# A minibinder for a YtkA-like domain from Gracilibacillus

Our target is a YtkA-like domain-containing protein from the bacterium Gracilibacillus. The site we are looking at is built mostly from beta strands and their neighboring loops, and it offers exposed backbone, hydrophobic patches and scattered charges.

Here is the target sequence: MKRNWIWLMAVLLMACSPNQVEESSAELYHTEIPLKAKFDLPSEVLPEQEMDMGFLLTQNGKPVENLTNVKLRIWQDQHEDKAVEVIVPYAQDGWYRTNMTLEEDGIYYMQLVANTETSSIMPTKRFIAGELTSEELEQLEKSSKTEPEEHHHGEHH

And here is our starting minibinder, 65 residues long: MKFRIEREEDTFFIFDAETGYYYMRIDVPGDKIFPNIIRYKGRPELSEEVKQELYRIARERAAAQ

Modelled complex:
Amino acid sequence: MKRNWIWLMAVLLMACSPNQVEESSAELYHTEIPLKAKFDLPSEVLPEQEMDMGFLLTQNGKPVENLTNVKLRIWQDQHEDKAVEVIVPYAQDGWYRTNMTLEEDGIYYMQLVANTETSSIMPTKRFIAGELTSEELEQLEKSSKTEPEEHHHGEHH
Amino acid sequence: MKFRIEREEDTFFIFDAETGYYYMRIDVPGDKIFPNIIRYKGRPELSEEVKQELYRIARERAAAQ
Repeated sequence: MKRNWIWLMAVLLMACSPNQVEESSAELYHTEIPLKAKFDLPSEVLPEQEMDMGFLLTQNGKPVENLTNVKLRIWQDQHEDKAVEVIVPYAQDGWYRTNMTLEEDGIYYMQLVANTETSSIMPTKRFIAGELTSEELEQLEKSSKTEPEEHHHGEHH
Repeated sequence: MKFRIEREEDTFFIFDAETGYYYMRIDVPGDKIFPNIIRYKGRPELSEEVKQELYRIARERAAAQ
């Protein structure tokens, strides 16, 4: 019952303070297939143009059909208090579809809210509408994964 | 507790490593975090301490990628 390697697993991340969280690197023999939403968004979102959106809901690897209370919340960054909320009707084959028009350029978030008998999810994505200011571009750079990894010459210096 | 953490894009799925029970998803788009705890009938909830550690792990991994 000693889990001495728990502390070593946290060392790479250097953030594990509670000893109640341990991560296994081994594959699970039996893993549930969670309720998931796949977002089908336009390749380009522009203000004052209709944005068609699709959301494929699956659970246990199967389409989730005929939900009547799937909602979408959309807000501009730093303005969640002004979020727009709409119902996303079921279309077919696990797809839920809606459209809307945004009025301003900017960084946005969208959050789909879906509930089944067994699960509740709020998948949330960031997206860009139109042209960003220099300040907004800088915000994207801070969250970017494009910075090169630092490369050390092993422990042999 | 022992977890299996799987990632898809900005989303982390948290499973019990022994049973495969699905506990939660954590979305980390940009510098924001949106946890979503799955409430299945008859299954235990994660403690707040465990949840906060999982959020910290997800945030750190999202920033590193």

Every structure and outcome here is a computational prediction, and none has been tested by experiment.

At the start, the binder's first strand pairs with the target's backbone from Gln20 to Ser24. Binder residues Phe13, Phe15 and Tyr22 gather around the target's Pro34, while the binder's third and fourth strands meet the target between Ser120 and Thr124, with binder Phe34 also reaching target Trp75. Each design makes one substitution in the current lead, meaning the best binder so far, and is compared with it.

## Arg25 to Val

The predicted consequence of Arg25 to Val for complex formation is a large loss. Arginine, on the binder's third strand, lies against the target's Ile121 and Pro123. With valine, no reliable binding arrangement emerges. A hydrophobic residue might seem a natural partner for those two, but valine is short and cannot hydrogen bond through its side chain, and either shortcoming could matter.

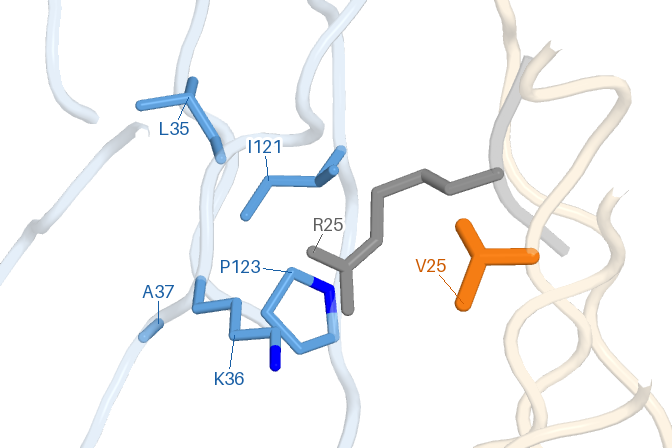
Arg25 to Val near the target's Ile121 and Pro123, with the old side chain in gray, the new one in orange and target residues in blue, as in all the close-ups. In every panel, a dashed line is a polar contact in that particular model; only those that persist from model to model count as bonds in the text.

## Arg25 to His

Against the target, the Arg25 to His form is predicted to perform better than the current lead. Histidine keeps arginine's contacts with the target's Ile121 and Pro123, adds Met122, and hydrogen bonds to the Met122 backbone. Nearby, binder Ile38 moves from target Ser119 to Ser120. A compact polar group that can engage the backbone seems to suit this spot, and we carry His25 forward.

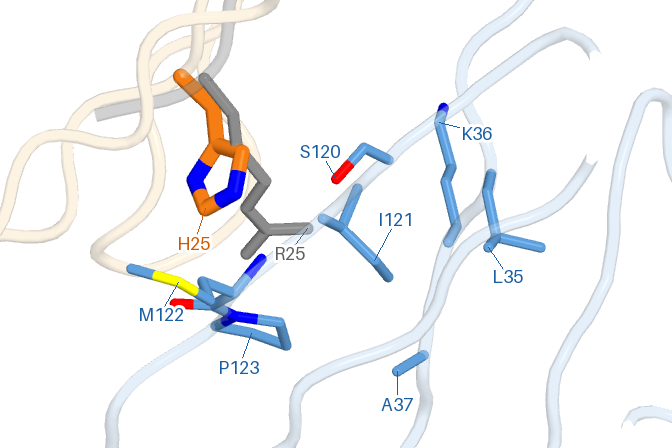
Arg25 to His beside the target's Ile121, Met122 and Pro123.

## Asn36 to Asp

With Asn36 changed to Asp, the binder is expected to associate far less readily. On the fourth strand, asparagine hydrogen bonds to the backbone of target Ser120 and touches Ile121 and Met122. Aspartate holds no lasting contact with the target. The two are nearly the same shape, so the likely problem is the negative charge, which is costly to pull out of water. We keep asparagine.

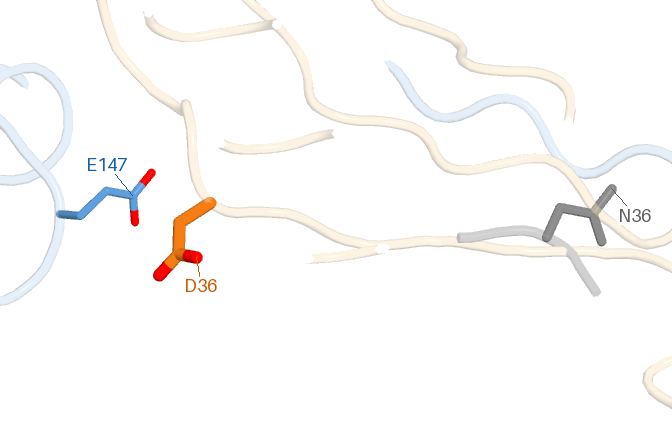
Asn36 to Asp with the target's Glu147, the old binder laid onto the new pose.

## Glu8 to Asp

Set Glu8 to Asp against the current lead, and the predicted advantage goes to the variant. Glutamate, on the first strand, forms a salt bridge with the target's Lys36. The shorter aspartate keeps the charge but makes no consistent target contact in this design. The contacts do not explain the gain, though they suggest that this salt bridge is dispensable. Asp8 joins His25 in the lead.

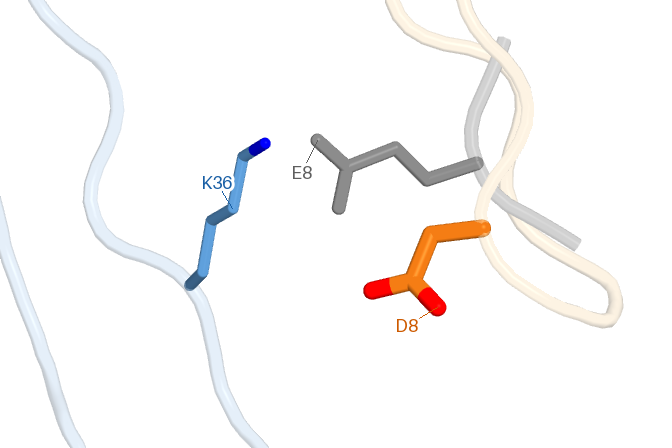
Glu8 to Asp near the target's Lys36.

## Arg4 to Lys

Arg4 to Lys looks neutral for predicted binding. In the current lead, this first-strand arginine has no persistent partner on the target. Lysine rests against target Leu28, and binder Phe15 picks up target Thr31, but these additions bring no clear benefit. Either long, positive side chain appears acceptable, and Arg4 stays.

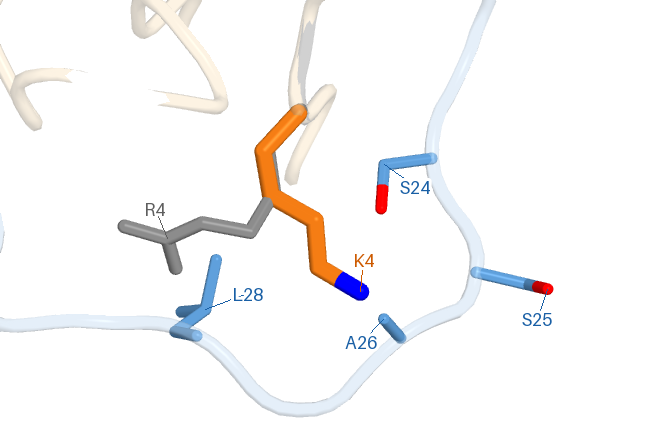
Arg4 to Lys near the target's Ser24, Ser25, Ala26 and Leu28, with the old binder laid onto the new pose.

## Ile38 to His

Changing Ile38 to His makes essentially no difference to modelled complex formation. From a binder loop, isoleucine touches the target's Ser120. Histidine touches Ser119 as well and hydrogen bonds to the Ser120 backbone, but binder Tyr40 loses its hydrogen bond to the backbone of target Thr118. The gain and loss may simply cancel, and the lead is unchanged.

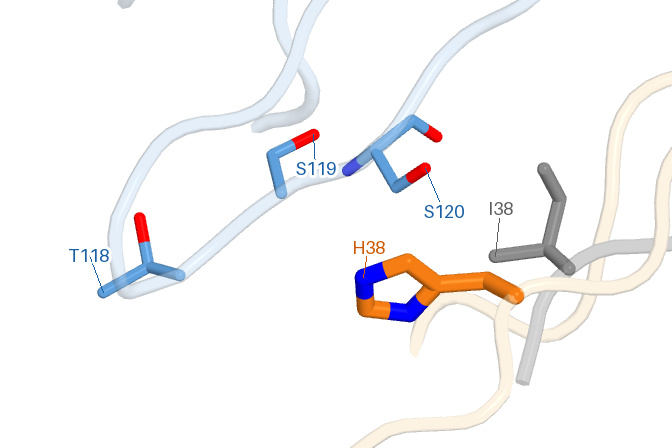
Ile38 to His beside the target's Thr118, Ser119 and Ser120.

## Phe34 to His

The Phe34 to His form performs far worse than the current lead in the predictions. Phenylalanine extends from the fourth strand onto the target's Trp75, Tyr109 and Thr124, a largely aromatic patch. With histidine, the binder finds no convincing placement. Its ring is smaller and more polar, and probably covers that surface poorly.

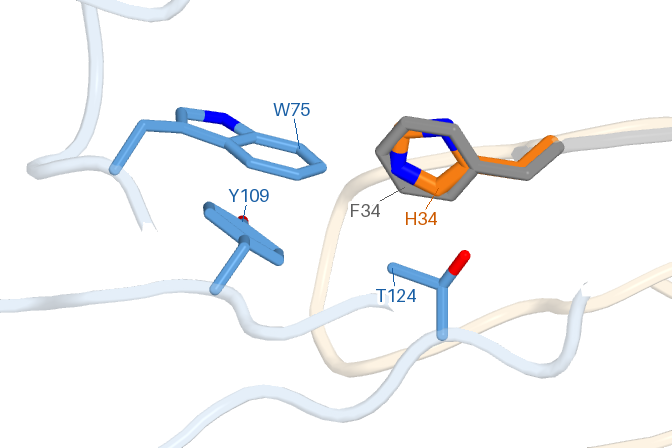
Phe34 to His with the target's Trp75, Tyr109 and Thr124, the variant laid onto the earlier design's pose.

## Asn36 to Thr

The Asn36 to Thr variant is predicted to associate about as readily as the current lead. In this comparison, asparagine's steady contact is with the target's Met122, and threonine preserves it. Taken with the aspartate result, this suggests that the position accepts small, neutral polar residues but objects to a negative charge. Asn36 remains.

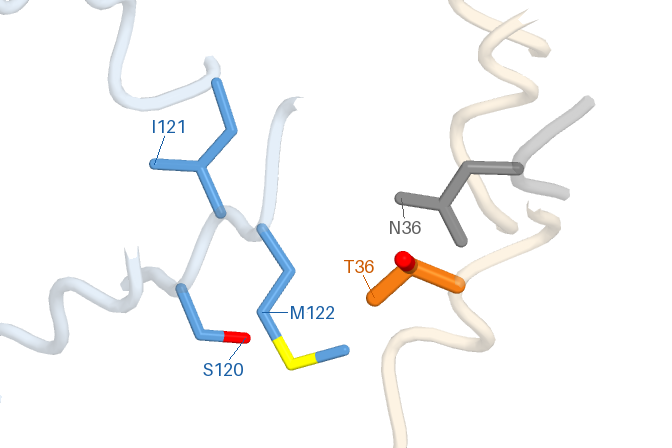
Asn36 to Thr beside the target's Ser120, Ile121 and Met122.

## Glu6 to Gly

Between Glu6 to Gly and the current lead, the computed advantage lies heavily with the lead. Glutamate only grazes the target's Lys36, yet the glycine variant has no well-defined bound position. So slight a contact hardly accounts for that. Glycine is flexible and a poor strand former, so it may loosen the binder's first strand, which pairs with the target's backbone.

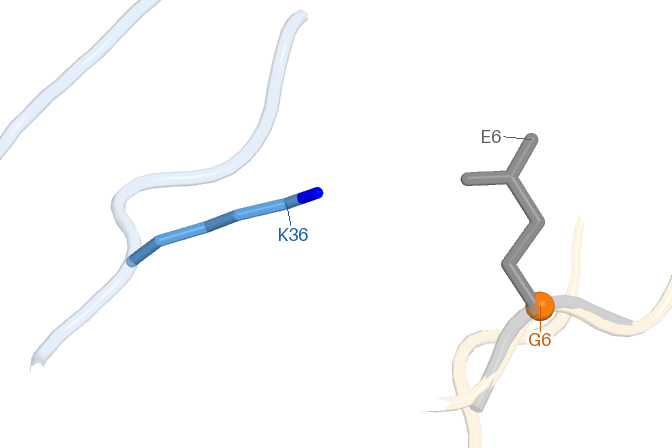
Glu6 to Gly near the target's Lys36, the variant laid onto the earlier design's pose.

## His25 to Asn

His25 to Asn seems to help predicted binding. Histidine touches the target's Ile121 and Met122 and bonds to the Met122 backbone; asparagine stays against Ile121 and bonds to the Ser120 backbone instead. Around it, binder Tyr22 also bonds to that Ser120 backbone, binder Asp27 meets target Thr124, and binder Asp10 forms a salt bridge with target Lys125, although binder Phe34 loses touch with target Tyr109.

Both favorable replacements at position 25 are compact and hydrogen bond to the target's backbone, and the smaller amide may let its neighbors settle more closely. We carry Asn25 forward alongside Asp8.

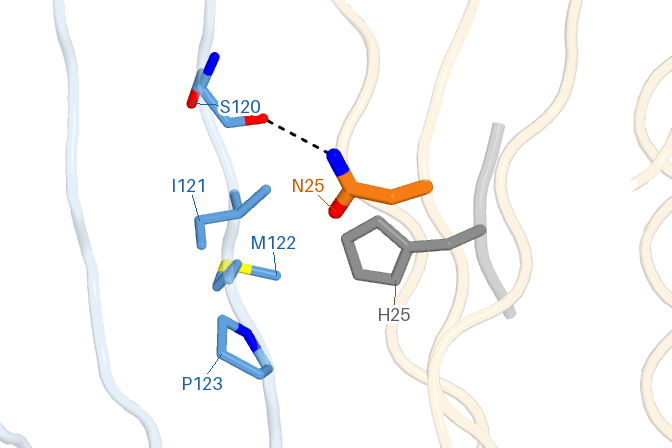
His25 to Asn along the target's Ser120, Ile121, Met122 and Pro123.

## Asp27 to Thr

For Asp27 to Thr, the expected effect on complex formation is a loss. Aspartate, on the third strand, sits against the target's Pro123 and Thr124 and hydrogen bonds to the Thr124 backbone. Threonine keeps the packing without that bond. The salt bridge from binder Asp10 to target Lys125 also goes, while binder Val50 gains a contact with target Gln20. The lost polar interactions probably outweigh that gain, and we keep aspartate.

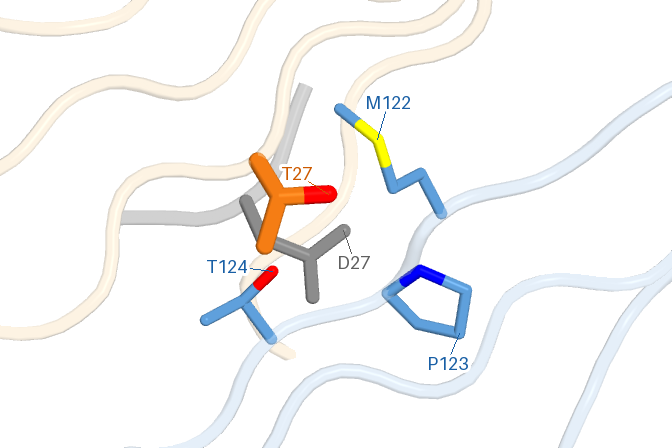
Asp27 to Thr beside the target's Met122, Pro123 and Thr124.

## Phe15 to Leu

Against the target, the Phe15 to Leu form is predicted to fare much worse than the current lead. The second-strand phenylalanine covers the target's Thr31 and Pro34, whereas leucine makes no stable contact and the binder shifts. Binder Phe34 regains target Tyr109, but binder Tyr22 loses its packing against target Glu32 and its bond to target Ser120, and the salt bridge to target Lys125 breaks. Leucine apparently lacks the reach and flat face needed here.

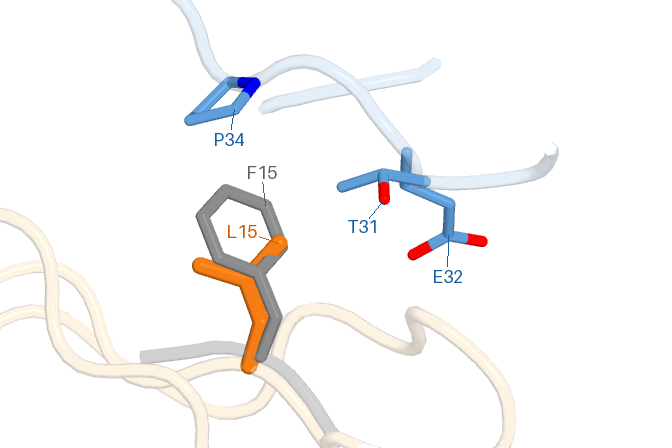
Phe15 to Leu near the target's Thr31, Glu32 and Pro34.

## Phe34 to Asn

The Phe34 to Asn variant associates far less readily, according to the prediction. In the current lead, the ring lies on the target's Trp75 and Thr124; with asparagine, no dependable complex is found. As with histidine, a smaller, more polar side chain seems unable to replace that broad nonpolar contact.

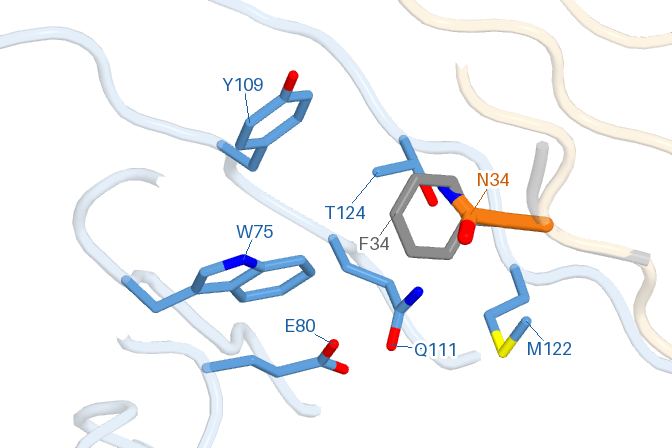
Phe34 to Asn among the target's Trp75, Tyr109, Met122 and Thr124, the variant laid onto the earlier design's pose.

## Phe13 to Ile

Phe13 to Ile versus the current lead gives a wide predicted advantage to the lead. This second-strand phenylalanine rests on the target's Pro34, and with isoleucine the binder's placement becomes uncertain. Aromatic faces stack well against proline rings, and a branched aliphatic side chain probably cannot reproduce that fit.

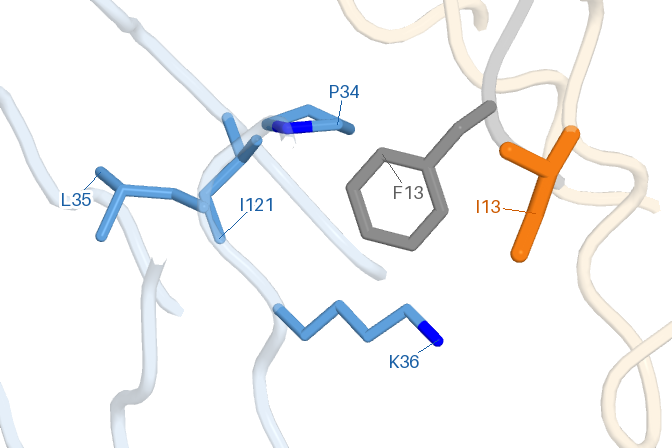
Phe13 to Ile near the target's Pro34, Leu35, Lys36 and Ile121.

## Tyr21 to Leu

Tyr21 to Leu appears to leave predicted binding about where it is. Both side chains, sitting in a binder loop, merely brush the target's Glu32. This aromatic ring evidently contributes little to the interface, which would explain why it can be replaced. With nothing gained, Tyr21 stays.

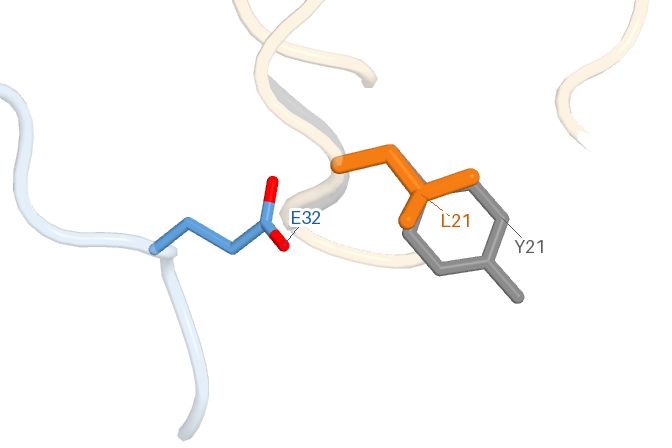
Tyr21 to Leu near the target's Glu32.

## Phe13 to Val

The computed consequence of Phe13 to Val is a large loss in complex formation. Again the ring that covers the target's Pro34 is removed, and again no credible bound arrangement appears. Valine and isoleucine are both hydrophobic and comfortable in strands, so the missing property is probably phenylalanine's size or flat shape.

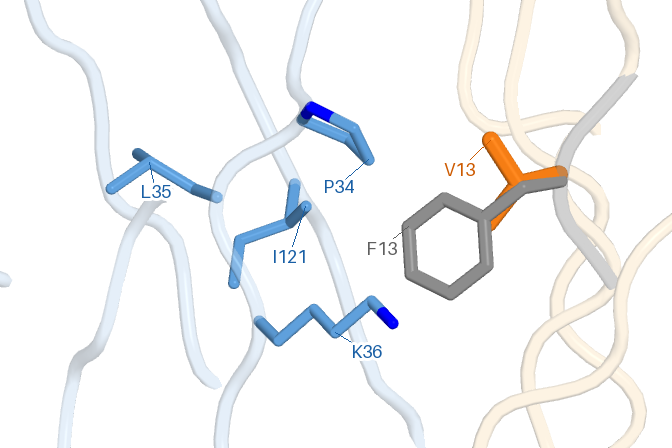
Phe13 to Val near the target's Pro34, Leu35, Lys36 and Ile121, the variant laid onto the earlier design's pose.

## Tyr22 to Met

The Tyr22 to Met form is modelled to perform far worse than the current lead. From its loop, tyrosine packs against the target's Glu32 and Pro34, bonds to Glu32 through its own backbone, and reaches the Ser120 backbone with its hydroxyl. Methionine retains only the Pro34 contact, and the binder moves.

Binder Phe13 and Phe15 both leave target Pro34, and the salt bridge to target Lys125 is lost. New contacts with the target's Tyr109, Met122 and Pro123 do not compensate. Tyrosine seems to tie together two separate stretches of the target.

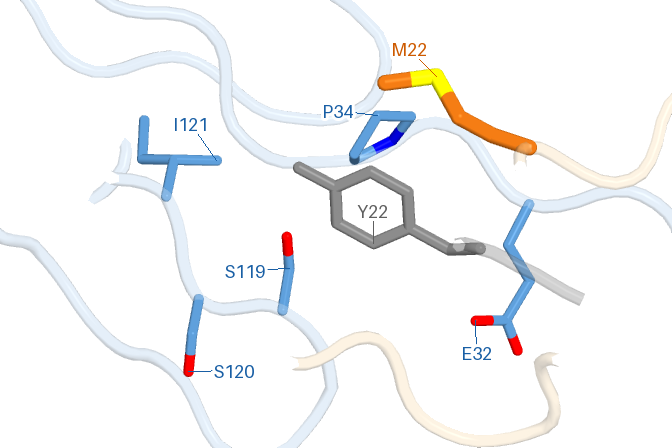
Tyr22 to Met among the target's Glu32, Pro34, Ser119, Ser120 and Ile121.

## Phe34 to Leu

With Phe34 changed to Leu, we get a binder predicted to associate much less readily. Phenylalanine's contacts with the target's Trp75 and Thr124 give way to a complex with no trustworthy geometry. Leucine is nonpolar, so polarity alone cannot explain the losses at this position. Histidine, asparagine and leucine all lack a large hydrophobic ring, which is likely what this patch needs.

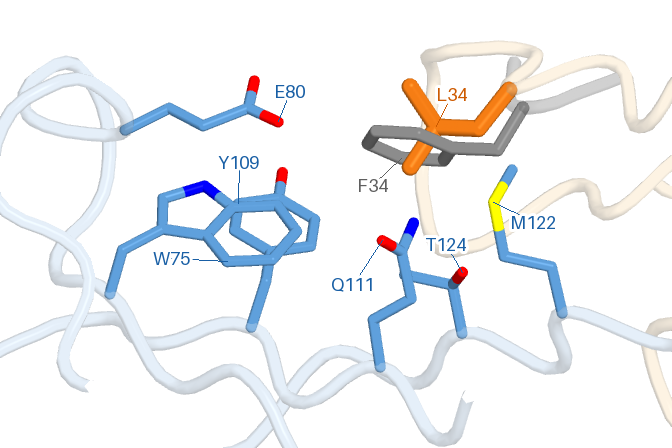
Phe34 to Leu among the target's Trp75, Tyr109, Met122 and Thr124, the variant laid onto the earlier design's pose.

## Phe15 to Tyr

Comparing Phe15 to Tyr with the current lead, the predictions strongly favor the lead. Tyrosine still touches the target's Pro34 but loses Thr31, and the backbone hydrogen bond between binder Gly20 and target Glu32 disappears. The added hydroxyl may crowd this loop. Together with the leucine result, this points to a close fit for phenylalanine itself.

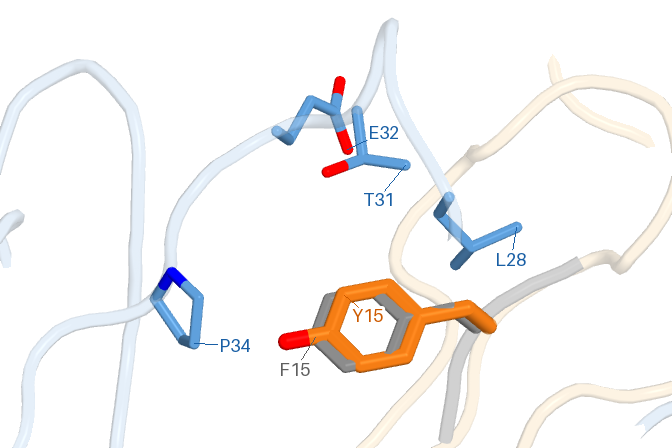
Phe15 to Tyr near the target's Leu28, Thr31, Glu32 and Pro34.

## The final lead and what this target wants

The best design overall carries Glu8 to Asp and Arg25 to Asn, the latter reached by way of histidine. It is predicted to bind far better than the starting design, and its interface is modelled with confidence.

Here is its sequence: MKFRIERDEDTFFIFDAETGYYYMNIDVPGDKIFPNIIRYKGRPELSEEVKQELYRIARERAAAQ

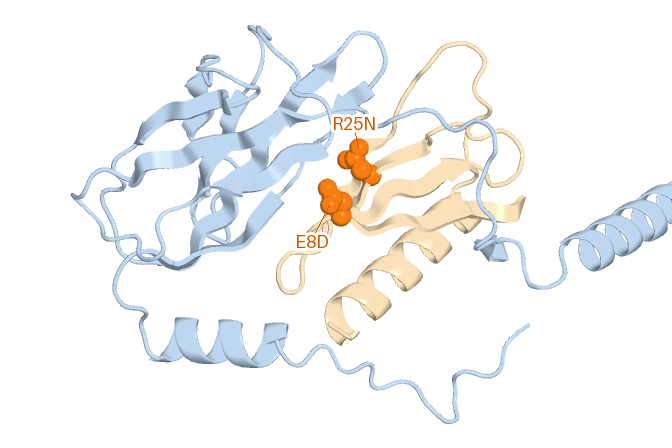
The whole final complex, with the target in pale blue, the binder in pale orange and the side chains that differ from the start as orange spheres.

The predictions favor a binder anchored by aromatic rings: Phe13 and Phe15 around the target's Pro34, Phe34 on the target's Trp75 and Thr124, and Tyr22 spanning from the target's Glu32 and Pro34 to Ser120. Every replacement tried at these positions brings a large predicted loss, even the hydrophobic or aromatic ones.

Along the target's backbone from Ser120 to Thr124, they favor compact hydrogen-bonding side chains: asparagine at binder position 25, aspartate at 27, and a neutral asparagine or threonine at 36. On the first strand they prefer aspartate to glutamate at 8, for reasons the contacts leave open, while positions 4, 21 and 38 each tolerate the alternative tried.

What they argue against is valine at 25, threonine at 27, a negative charge at 36, glycine at 6 in the strand that pairs with the target, and trading away any of the anchoring rings.